Q: The target is a DNA-directed DNA polymerase from Nitrososphaerota, possibly just one domain of it.

Target sequence: METLNLGDIHGIGKKTQQKLAEENIETISQAKSLDIFALINMFGRKSGTYIYNAIRGIDDEPVTIRAPMLQLSKISTLTEDSVDYAFLEKSLLVLCEKLHLSILKENRMFRSVGIHLTQDDLSTKTRSRMLRNPTLSLDELKKVSRQLLKEALEDQSALIRRLGVKVSELSDIEGQSDITSYF

Starting minibinder: NLVYSMWPQMEALMERLEELKKDGSPEQVAEAVKAVPELVEEVDEYDVGLDIDLIFYLLNLADIVAEKYKKKQ

Predicted structure:
């Protein structure tokens, strides 16, 4: 009986082989019996999905040219489902702070703010607003996000499970007419 | 020349969840449900231009699969 060696697959090293062997998986044929989620549970999403494809001969496409981002976002699943504005606002503002770190890292202004809500029936509700001028302002991000949340909740009775905040309509800082005012 | 390395992986996860929603063994569903916390953790690190709607779709689909199989138990 002939068995193929998992070590012959690029990116599958000795530690990965050892962990699979602990689960009685030593051949490519045996490894193919694992569901993609089993591999994610064993190795994490990035490594697990790589292994899943690699044992099937599916090419991993490398990132060779980085395109400009069209949007940035942050998402949170709430610790408990809620319709309480104060709780939701607090969670939203934390997301705004995390998102703003990403905005500063990319060094691009945004002109649109959006929020996304997942309700307890798993339906999604969205609100967005175009700003008059592009900005980098955390205070403006928080202000607009707060307004959108209030509007989204005005006639809401379903509990909210997940929040998302995004910025879009991104632009470079250079060439803006009132640069000194965007902070 | 636009290449998002994370998107093909997200598509594979969504496709598998759709399969499990229709026809999945208890063991397959349990593995998918166990992976959800890792998926949520990975989403919190996404700032590379992934569409927020697609991320929400993935997480909501995982919850639908989990709830469907809880009802059958």
């Amino acid at each position: 009986m002939e068995t193929l060696n998992l070590g012959d697959i690029h990116g599958i090293g000795k530690k990965t082989q050892q962990k699979l062997a602990e689960e009685n998986i030593e051949t490519i044929s045996q490894a193919k019996s694992l569901d993609i989620f089993a591999l994610i549970n064993m190795f994490g999403r990035k490594s697990g999905t790589y292994i899943y494809n690699a044992i099937r001969g599916i090419d991993d496409e490398p990132v060779t040219i980085r395109a400009p981002m069209l949007q940035l976002s942050k998402i949170s699943t709430l610790t408990e489902d809620s319709v309480d504005y104060a709780f939701l606002e607090k969670s939203l503002l934390v997301l705004c702070e995390k998102l703003h770190l990403s905005i500063l890292k990319e060094n691009r202004m945004f002109r649109s703010v959006g929020i996304h809500l997942t309700q307890d029936d798993l339906s999604t509700k969205t609100r967005s607003r175009m700003l008059r001028n592009p900005t980098l302002s955390l205070d403006e991000l928080k202000k607009v996000s707060r307004q959108l949340l209030k509007e989204a909740l005005e006639d809401q009775s379903a509990l909210i499970r997940r929040l998302g905040v995004k910025v879009s309509e991104l632009s470079d800082i250079e060439g803006q007419s009132d640069i000194t005012s965007y902070f | 020349n636009l290449v998002y390395s994370m998107w093909p992986q997200m598509e594979a996860l969504m496709e598998r969840l759709e399969e499990l929603k229709k026809d999945g063994s208890p063991e397959q569903v349990a593995e998918a449900v166990k992976a959800v916390p890792e998926l949520v953790e990975e989403v919190d690190e996404y700032d590379v231009g992934l569409d927020i709607d697609l991320i929400f779709y993935l997480l909501n689909l995982a919850d639908i699969v989990a709830e469907k199989y809880k009802k059958k138990q």

A: Every structure and binding outcome here is computed, not measured.

Q: Is the candidate p.Leu17Tyr/p.Leu50Arg/p.Asn60Asp a predicted gain, loss or neutral change against its parent, the starting design?

A: A large predicted loss, so it is dropped. In the parent, binder Leu17 rests against target Phe37, binder Leu50 grazes target Gln71 and Ser73, and binder Asn60 hydrogen-bonds to target Arg162 and the Leu122 backbone. The candidate has no reliable placement. Aspartate cannot donate a hydrogen bond as asparagine does, which may matter, but any of the substitutions could be responsible.

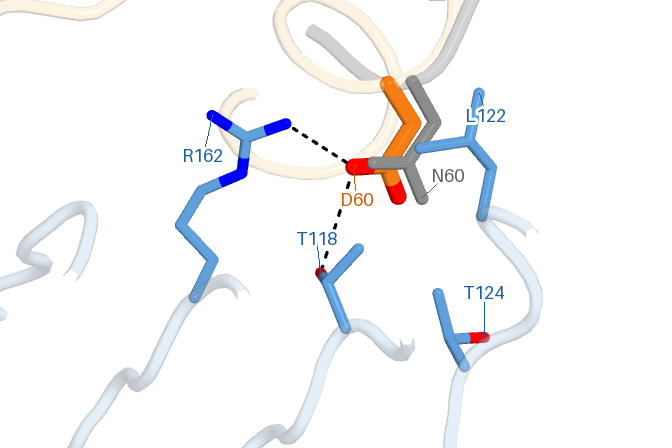
The p.Asn60Asp site near target Thr118, Leu122, Thr124 and Arg162, with the old side chain gray, the new one orange and target residues blue. These views use one predicted model apiece and draw its polar contacts as dashes; the text goes by what most predictions agree on, which may be fewer bonds.

Q: Before I order p.Met6Gly/p.Ala32Trp/p.Glu38Ser, is it expected to hurt binding?

A: Yes, predicted binding suffers, and the parent stays. Binder Met6 and Glu38 only skim target Arg45, while binder Ala32 sits against target Phe37. The candidate's position is uncertain, but tryptophan might crowd Phe37, and glycine might loosen the binder's first helix.

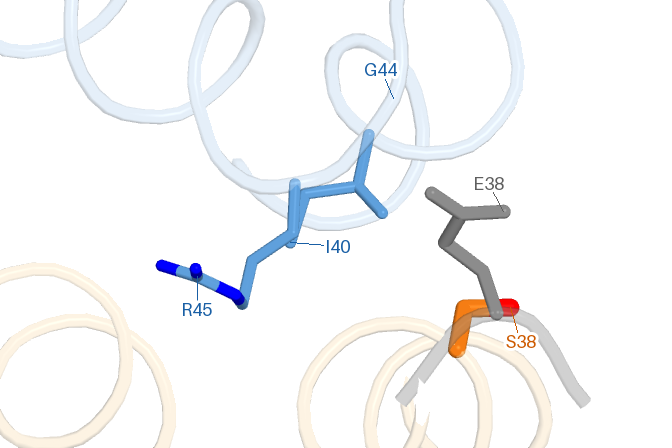
The p.Glu38Ser site, overlaid on the parent's pose, with target Ile40, Gly44 and Arg45.

Q: After p.Arg16Ile/p.Leu17Ala/p.Ala35Tyr, does the modelled binder attach better?

A: No, it is predicted to attach less well and is set aside. All three binder positions surround target Phe37, and binder Arg16 also forms a salt bridge with target Asp35. Isoleucine cannot keep that bridge, alanine offers less hydrophobic surface, and tyrosine needs more room. Without a dependable model of the complex, these remain possible explanations.

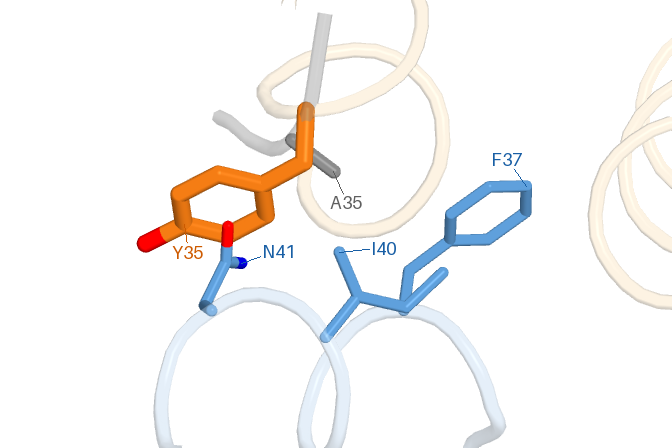
The p.Ala35Tyr site, overlaid on the parent's pose, with target Phe37, Ile40 and Asn41.

Q: True or false: p.Glu38Gln/p.Ile52Glu/p.Leu59Glu is predicted to bind less tightly than the parent.

A: True, it is predicted to bind far less tightly and is discarded. Binder Glu38 is peripheral, but in the third helix Ile52 lies against target Ser73, Ile75, His116 and Gly164, and Leu59 against target Arg162. No trustworthy arrangement emerges. Burying charge where hydrophobic side chains cover the target's strands is plausibly costly.

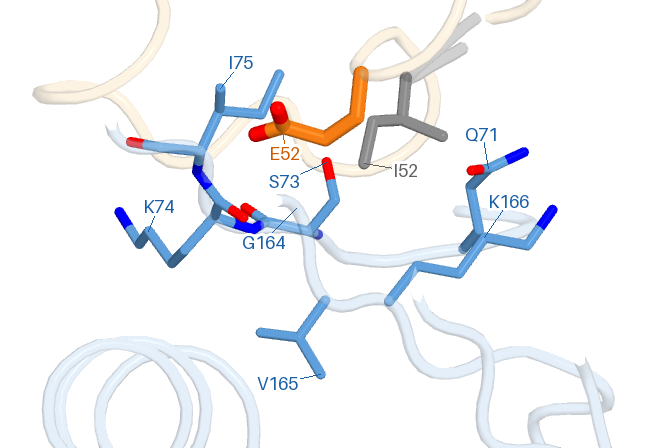
The p.Ile52Glu site, overlaid on the parent's pose, with target residues including Ser73, Ile75 and Gly164.

Q: Were the binder to carry p.Glu38Leu/p.Ile55Val, how would it fare?

A: Likely on par with the parent, which is retained. Binder Leu38 settles against target Ile40, which the glutamate only brushed, and binder Val55 keeps the isoleucine's contact with target Ile75. Binder Gln9 and Glu42 gain hydrogen bonds while Asn60 loses its bond to the target Leu122 backbone, so the changes may cancel.

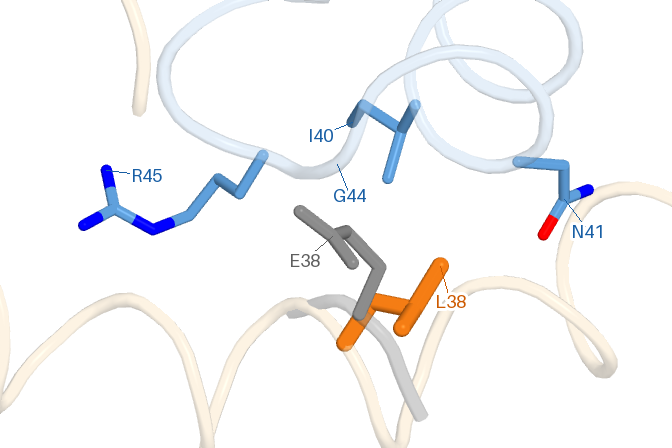
The p.Glu38Leu site with target Ile40, Asn41, Gly44 and Arg45.

Q: Does p.Leu59Ile bind more tightly in the predictions?

A: No, it is predicted to bind less tightly and is not kept. Binder Leu59 leans on target Arg162, whereas the isoleucine version cannot be placed with confidence. Isoleucine branches closer to the backbone and may sit less comfortably in this parent's third helix.

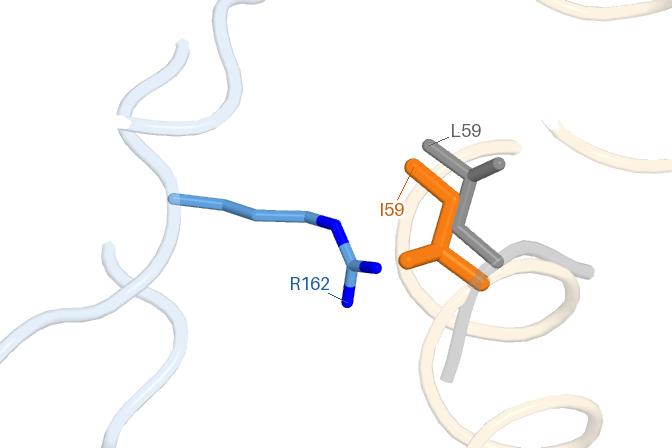
The p.Leu59Ile site, overlaid on the parent's pose, with target Arg162.

Q: How would you label p.Pro8Val/p.Glu11Lys: gain, loss or neutral?

A: A predicted gain, and it becomes the parent. Neither binder position had a consistent target contact; now Val8 just reaches target Asn53, and Lys11 still has none. Elsewhere, binder Gln9 nestles against target Arg45, and binder Asn60 gains a hydrogen bond to target Thr118. Removing proline may steady the first helix, though neither substitution is examined alone.

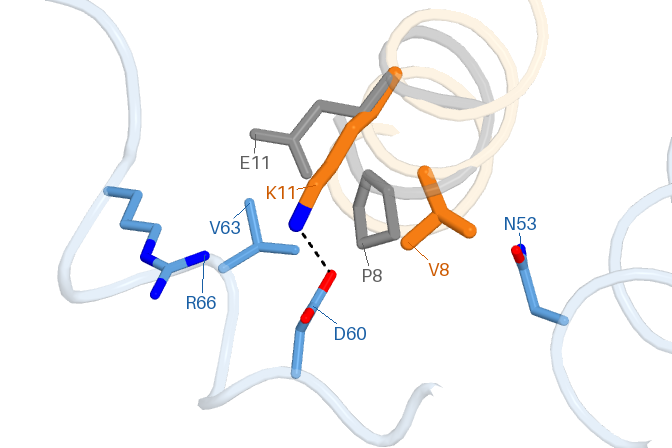
The p.Pro8Val/p.Glu11Lys sites, with the old binder overlaid on the new pose, near target Asn53, Asp60, Val63 and Arg66.

Q: Would ordering p.Leu59Ile on this parent mean weaker binding?

A: Yes, predicted binding suffers greatly, so it is rejected. Binder Ile59 still touches target Arg162, as the leucine did. However, binder Asn60 loses hydrogen bonds to target Thr118 and Thr124, and binder Glu67 loses a salt bridge with target Arg161. In this setting, the altered shape seems to disturb neighbouring contacts.

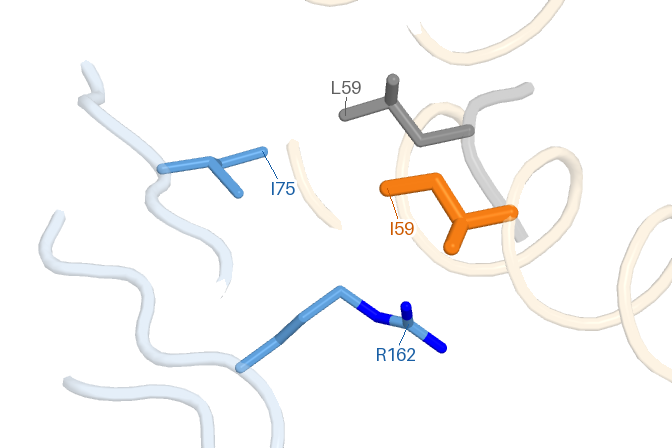
The p.Leu59Ile site with target Ile75 and Arg162.

Q: Is attachment expected to improve with p.Asp47Asn?

A: No, the model has it attaching less well, and the aspartate stays. In a binder loop, Asp47 forms a salt bridge with target Lys74 and a hydrogen bond with target Ser102. Asparagine keeps the Ser102 bond and adds one to target Glu106, but gives up the bridge. The negative charge appears to be worth more than the added bond.

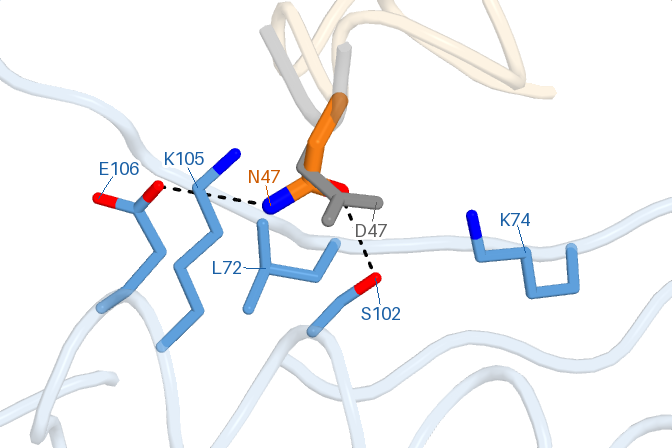
The p.Asp47Asn site with target residues including Lys74, Ser102 and Glu106.

Q: True or false: p.Ala32Leu/p.Asp44Lys/p.Ile64Glu weakens predicted binding.

A: True, computed binding is weaker, and the parent stands. Binder Leu32 preserves the alanine's contact with target Phe37. Binder Lys44 loses the backbone hydrogen bond that Asp44 made with target Lys74, and binder Glu64 hardly reaches target Leu122, which Ile64 covered. Like charges near Lys74 and lost hydrophobic contact could both contribute.

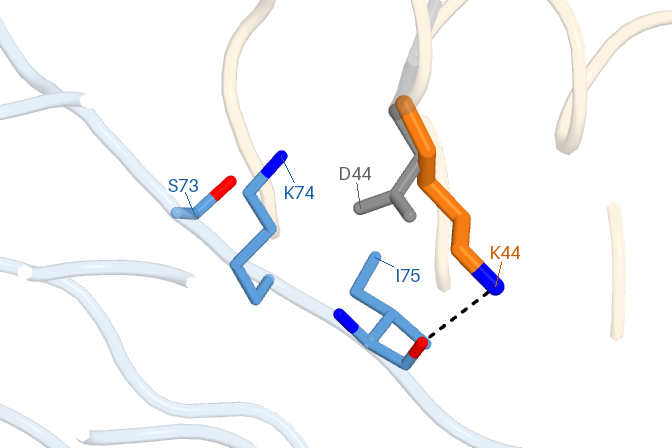
The p.Asp44Lys site with target Ser73, Lys74 and Ile75.

Q: How would a binder with p.Glu38Phe compare with the parent?

A: Likely worse, so it goes no further. Binder Glu38 lightly touches target Arg45, whereas phenylalanine finds no lasting partner. The distant bridge between binder Glu67 and target Arg161 also disappears. These contacts do not clearly explain the result, especially as leucine here was tolerated alongside p.Ile55Val.

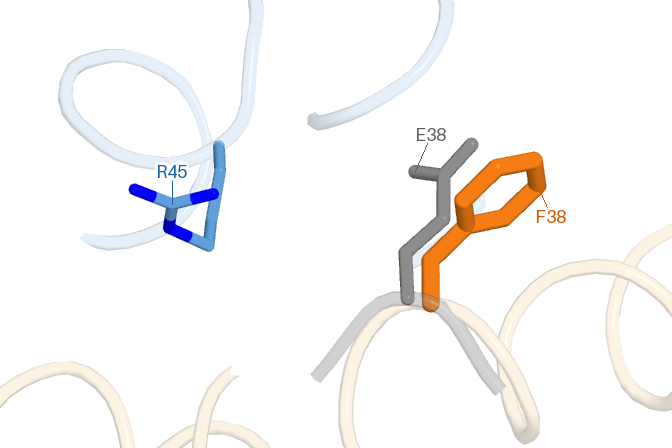
The p.Glu38Phe site with target Arg45.

Q: Is p.Lys11Ala/p.Ala32Trp/p.Phe56Asn expected to bind more tightly?

A: No, predicted binding is weaker, and it is left behind. Binder Phe56 spreads across target Ile75, His116, Thr118 and Arg162 through Gly164. Asparagine keeps Ile75 and hydrogen-bonds to target Thr118, Thr124 and Arg162, but covers less surface. Binder Ala11 only grazes target Arg45. The whole binder shifts, and its positions 13 and 32 lose target Phe37. Reduced hydrophobic contact in both regions is a plausible cause.

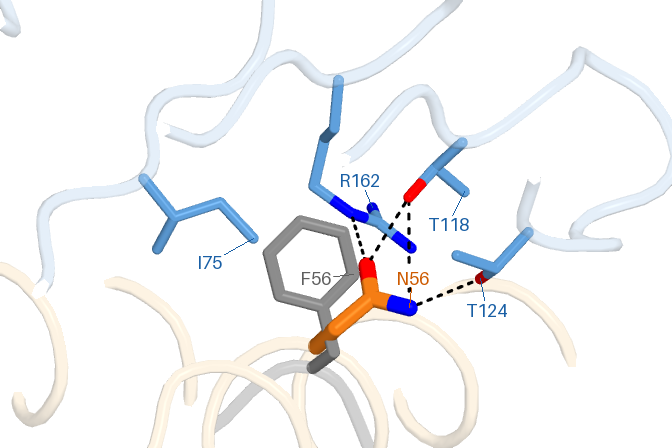
The p.Phe56Asn site, with the old binder overlaid on the new pose, near target Ile75, Thr118, Thr124 and Arg162.

Q: Gain, loss or neutral for p.Asp44Leu/p.Gly49Leu?

A: A large predicted loss, leaving the parent in place. Binder Leu44 meets target Ile75, and binder Leu49 presses on target Met69, which the glycine scarcely reached. But position 44 again loses its backbone hydrogen bond to target Lys74. The binder's loop may also need glycine's flexibility.

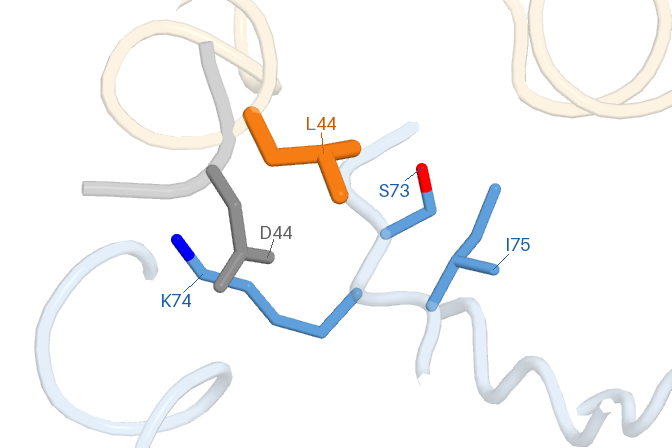
The p.Asp44Leu site with target Ser73, Lys74 and Ile75.

Q: If I order p.Ile52Met/p.Phe56Tyr/p.Asn60Ser, should I expect binding to suffer?

A: Yes, predicted binding drops sharply, so none of these is kept. Binder Met52 covers much the same surface as isoleucine but loses a backbone hydrogen bond to target Gln71. Binder Tyr56 adds hydrogen bonds to the target backbone at His116, Leu163 and Gly164. The shorter binder Ser60 loses asparagine's bonds to target Thr118, Thr124 and Arg162, and binder Asp53 lets go of target His116. Those losses may outweigh the tyrosine's bonds, but no substitution can be singled out.

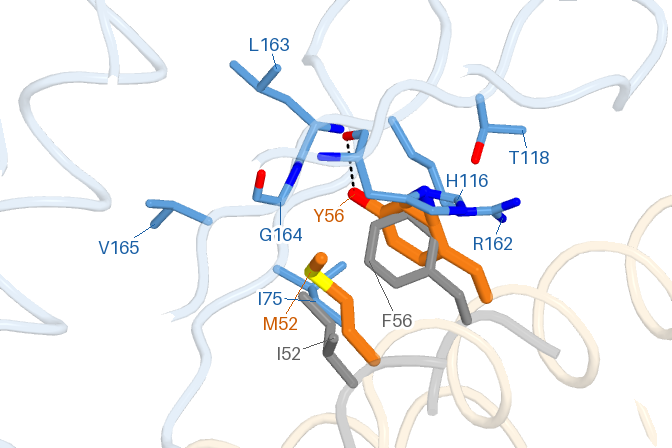
The p.Phe56Tyr/p.Ile52Met sites with target residues including Ile75, His116, Leu163 and Gly164.

Q: With p.Asp53Glu/p.Ile55Lys/p.Leu59Ile, does the binder attach better than before?

A: Yes, it is predicted to attach better and becomes the parent. Binder Glu53 trades aspartate's hydrogen bond with target His116 for close contact there and a salt bridge with target Lys166. Binder Lys55 keeps the contact with target Ile75 and adds hydrogen bonds to target Ser73. Binder Ile59 stays against target Arg162. Since p.Leu59Ile alone was unfavorable, the longer polar side chains probably compensate for it or change its setting.

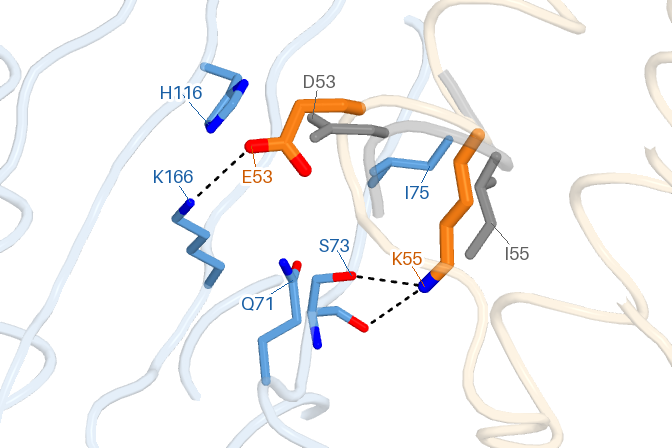
The p.Asp53Glu/p.Ile55Lys sites with target Gln71, Ser73, Ile75, His116 and Lys166.

Q: True or false: p.Leu50Ile is modelled as binding less tightly than the parent.

A: False; it is predicted to bind more tightly and is carried forward. Either residue in this binder loop only skims target Ser73. Farther away, binder Tyr4 gains contact with target Asp60, including a hydrogen bond to its backbone, while binder Leu13, Leu17 and Glu31 lose contacts around target Phe37. The local contacts do not explain the gain; a change in loop shape might.

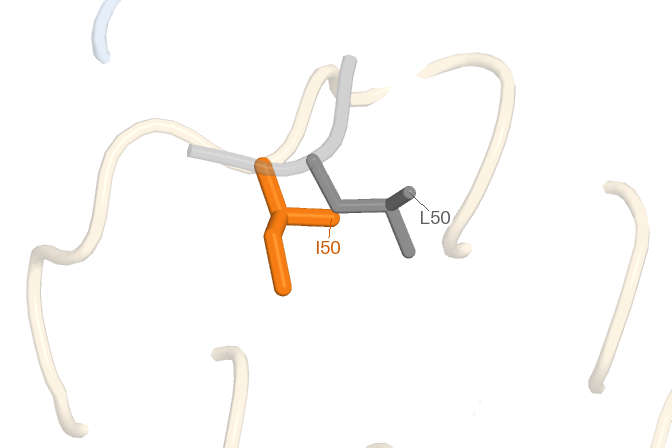
The p.Leu50Ile site, with no target residue close enough to be drawn.

Q: Which design comes out best overall?

A: The one carrying p.Pro8Val/p.Glu11Lys/p.Leu50Ile/p.Asp53Glu/p.Ile55Lys/p.Leu59Ile. It is predicted to bind far better than the start, with a confidently modelled interface.

Final sequence: NLVYSMWVQMKALMERLEELKKDGSPEQVAEAVKAVPELVEEVDEYDVGIDIELKFYLINLADIVAEKYKKKQ

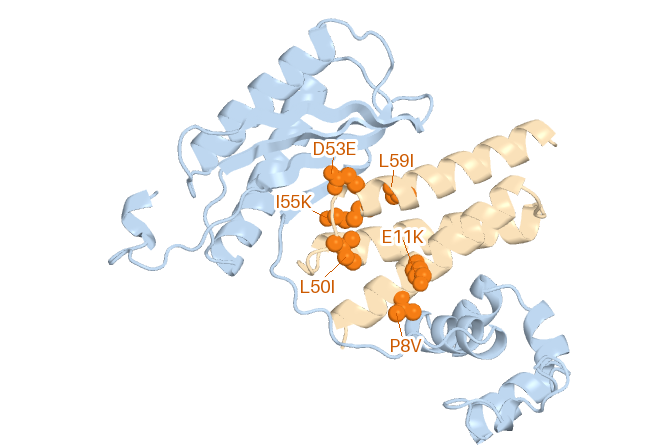
The whole final complex, with the target pale blue, the binder pale orange and side chains that differ from the start as orange spheres.

Q: What does this target want from a binder?

A: The predictions favor covering two regions. On the target's strands, they favor hydrophobic binder Ile52 and aromatic Phe56 over Ile75, His116 and Gly164, with binder Ile64 against target Leu122. Polar partners surround these: binder Glu53 for target Lys166, Lys55 for Ser73, Asn60 for Thr118, Thr124 and Arg162, and Asp63 for Arg161 and Arg162. Binder Asp44 and Asp47 hold target Lys74, and the charge at 47 has the most direct support.

On the target's helices, binder Leu13, Leu20 and the small Ala32 and Ala35 enclose target Phe37. Binder Arg16 pairs with target Asp35, and binder Gln9 and Glu42 engage target Arg45. A first helix without Pro8 and a loop with Ile50 also appear favorable, despite little direct contact.

The predictions argue against neutralizing binder Asp47, placing phenylalanine at 38, or introducing isoleucine at 59 on its own. More tentatively, because these came in combinations, they disfavor bulk at binder positions 32, 35 and 49, acidic residues at 52, 59 and 64, and replacing Asp44, Phe56 or Asn60.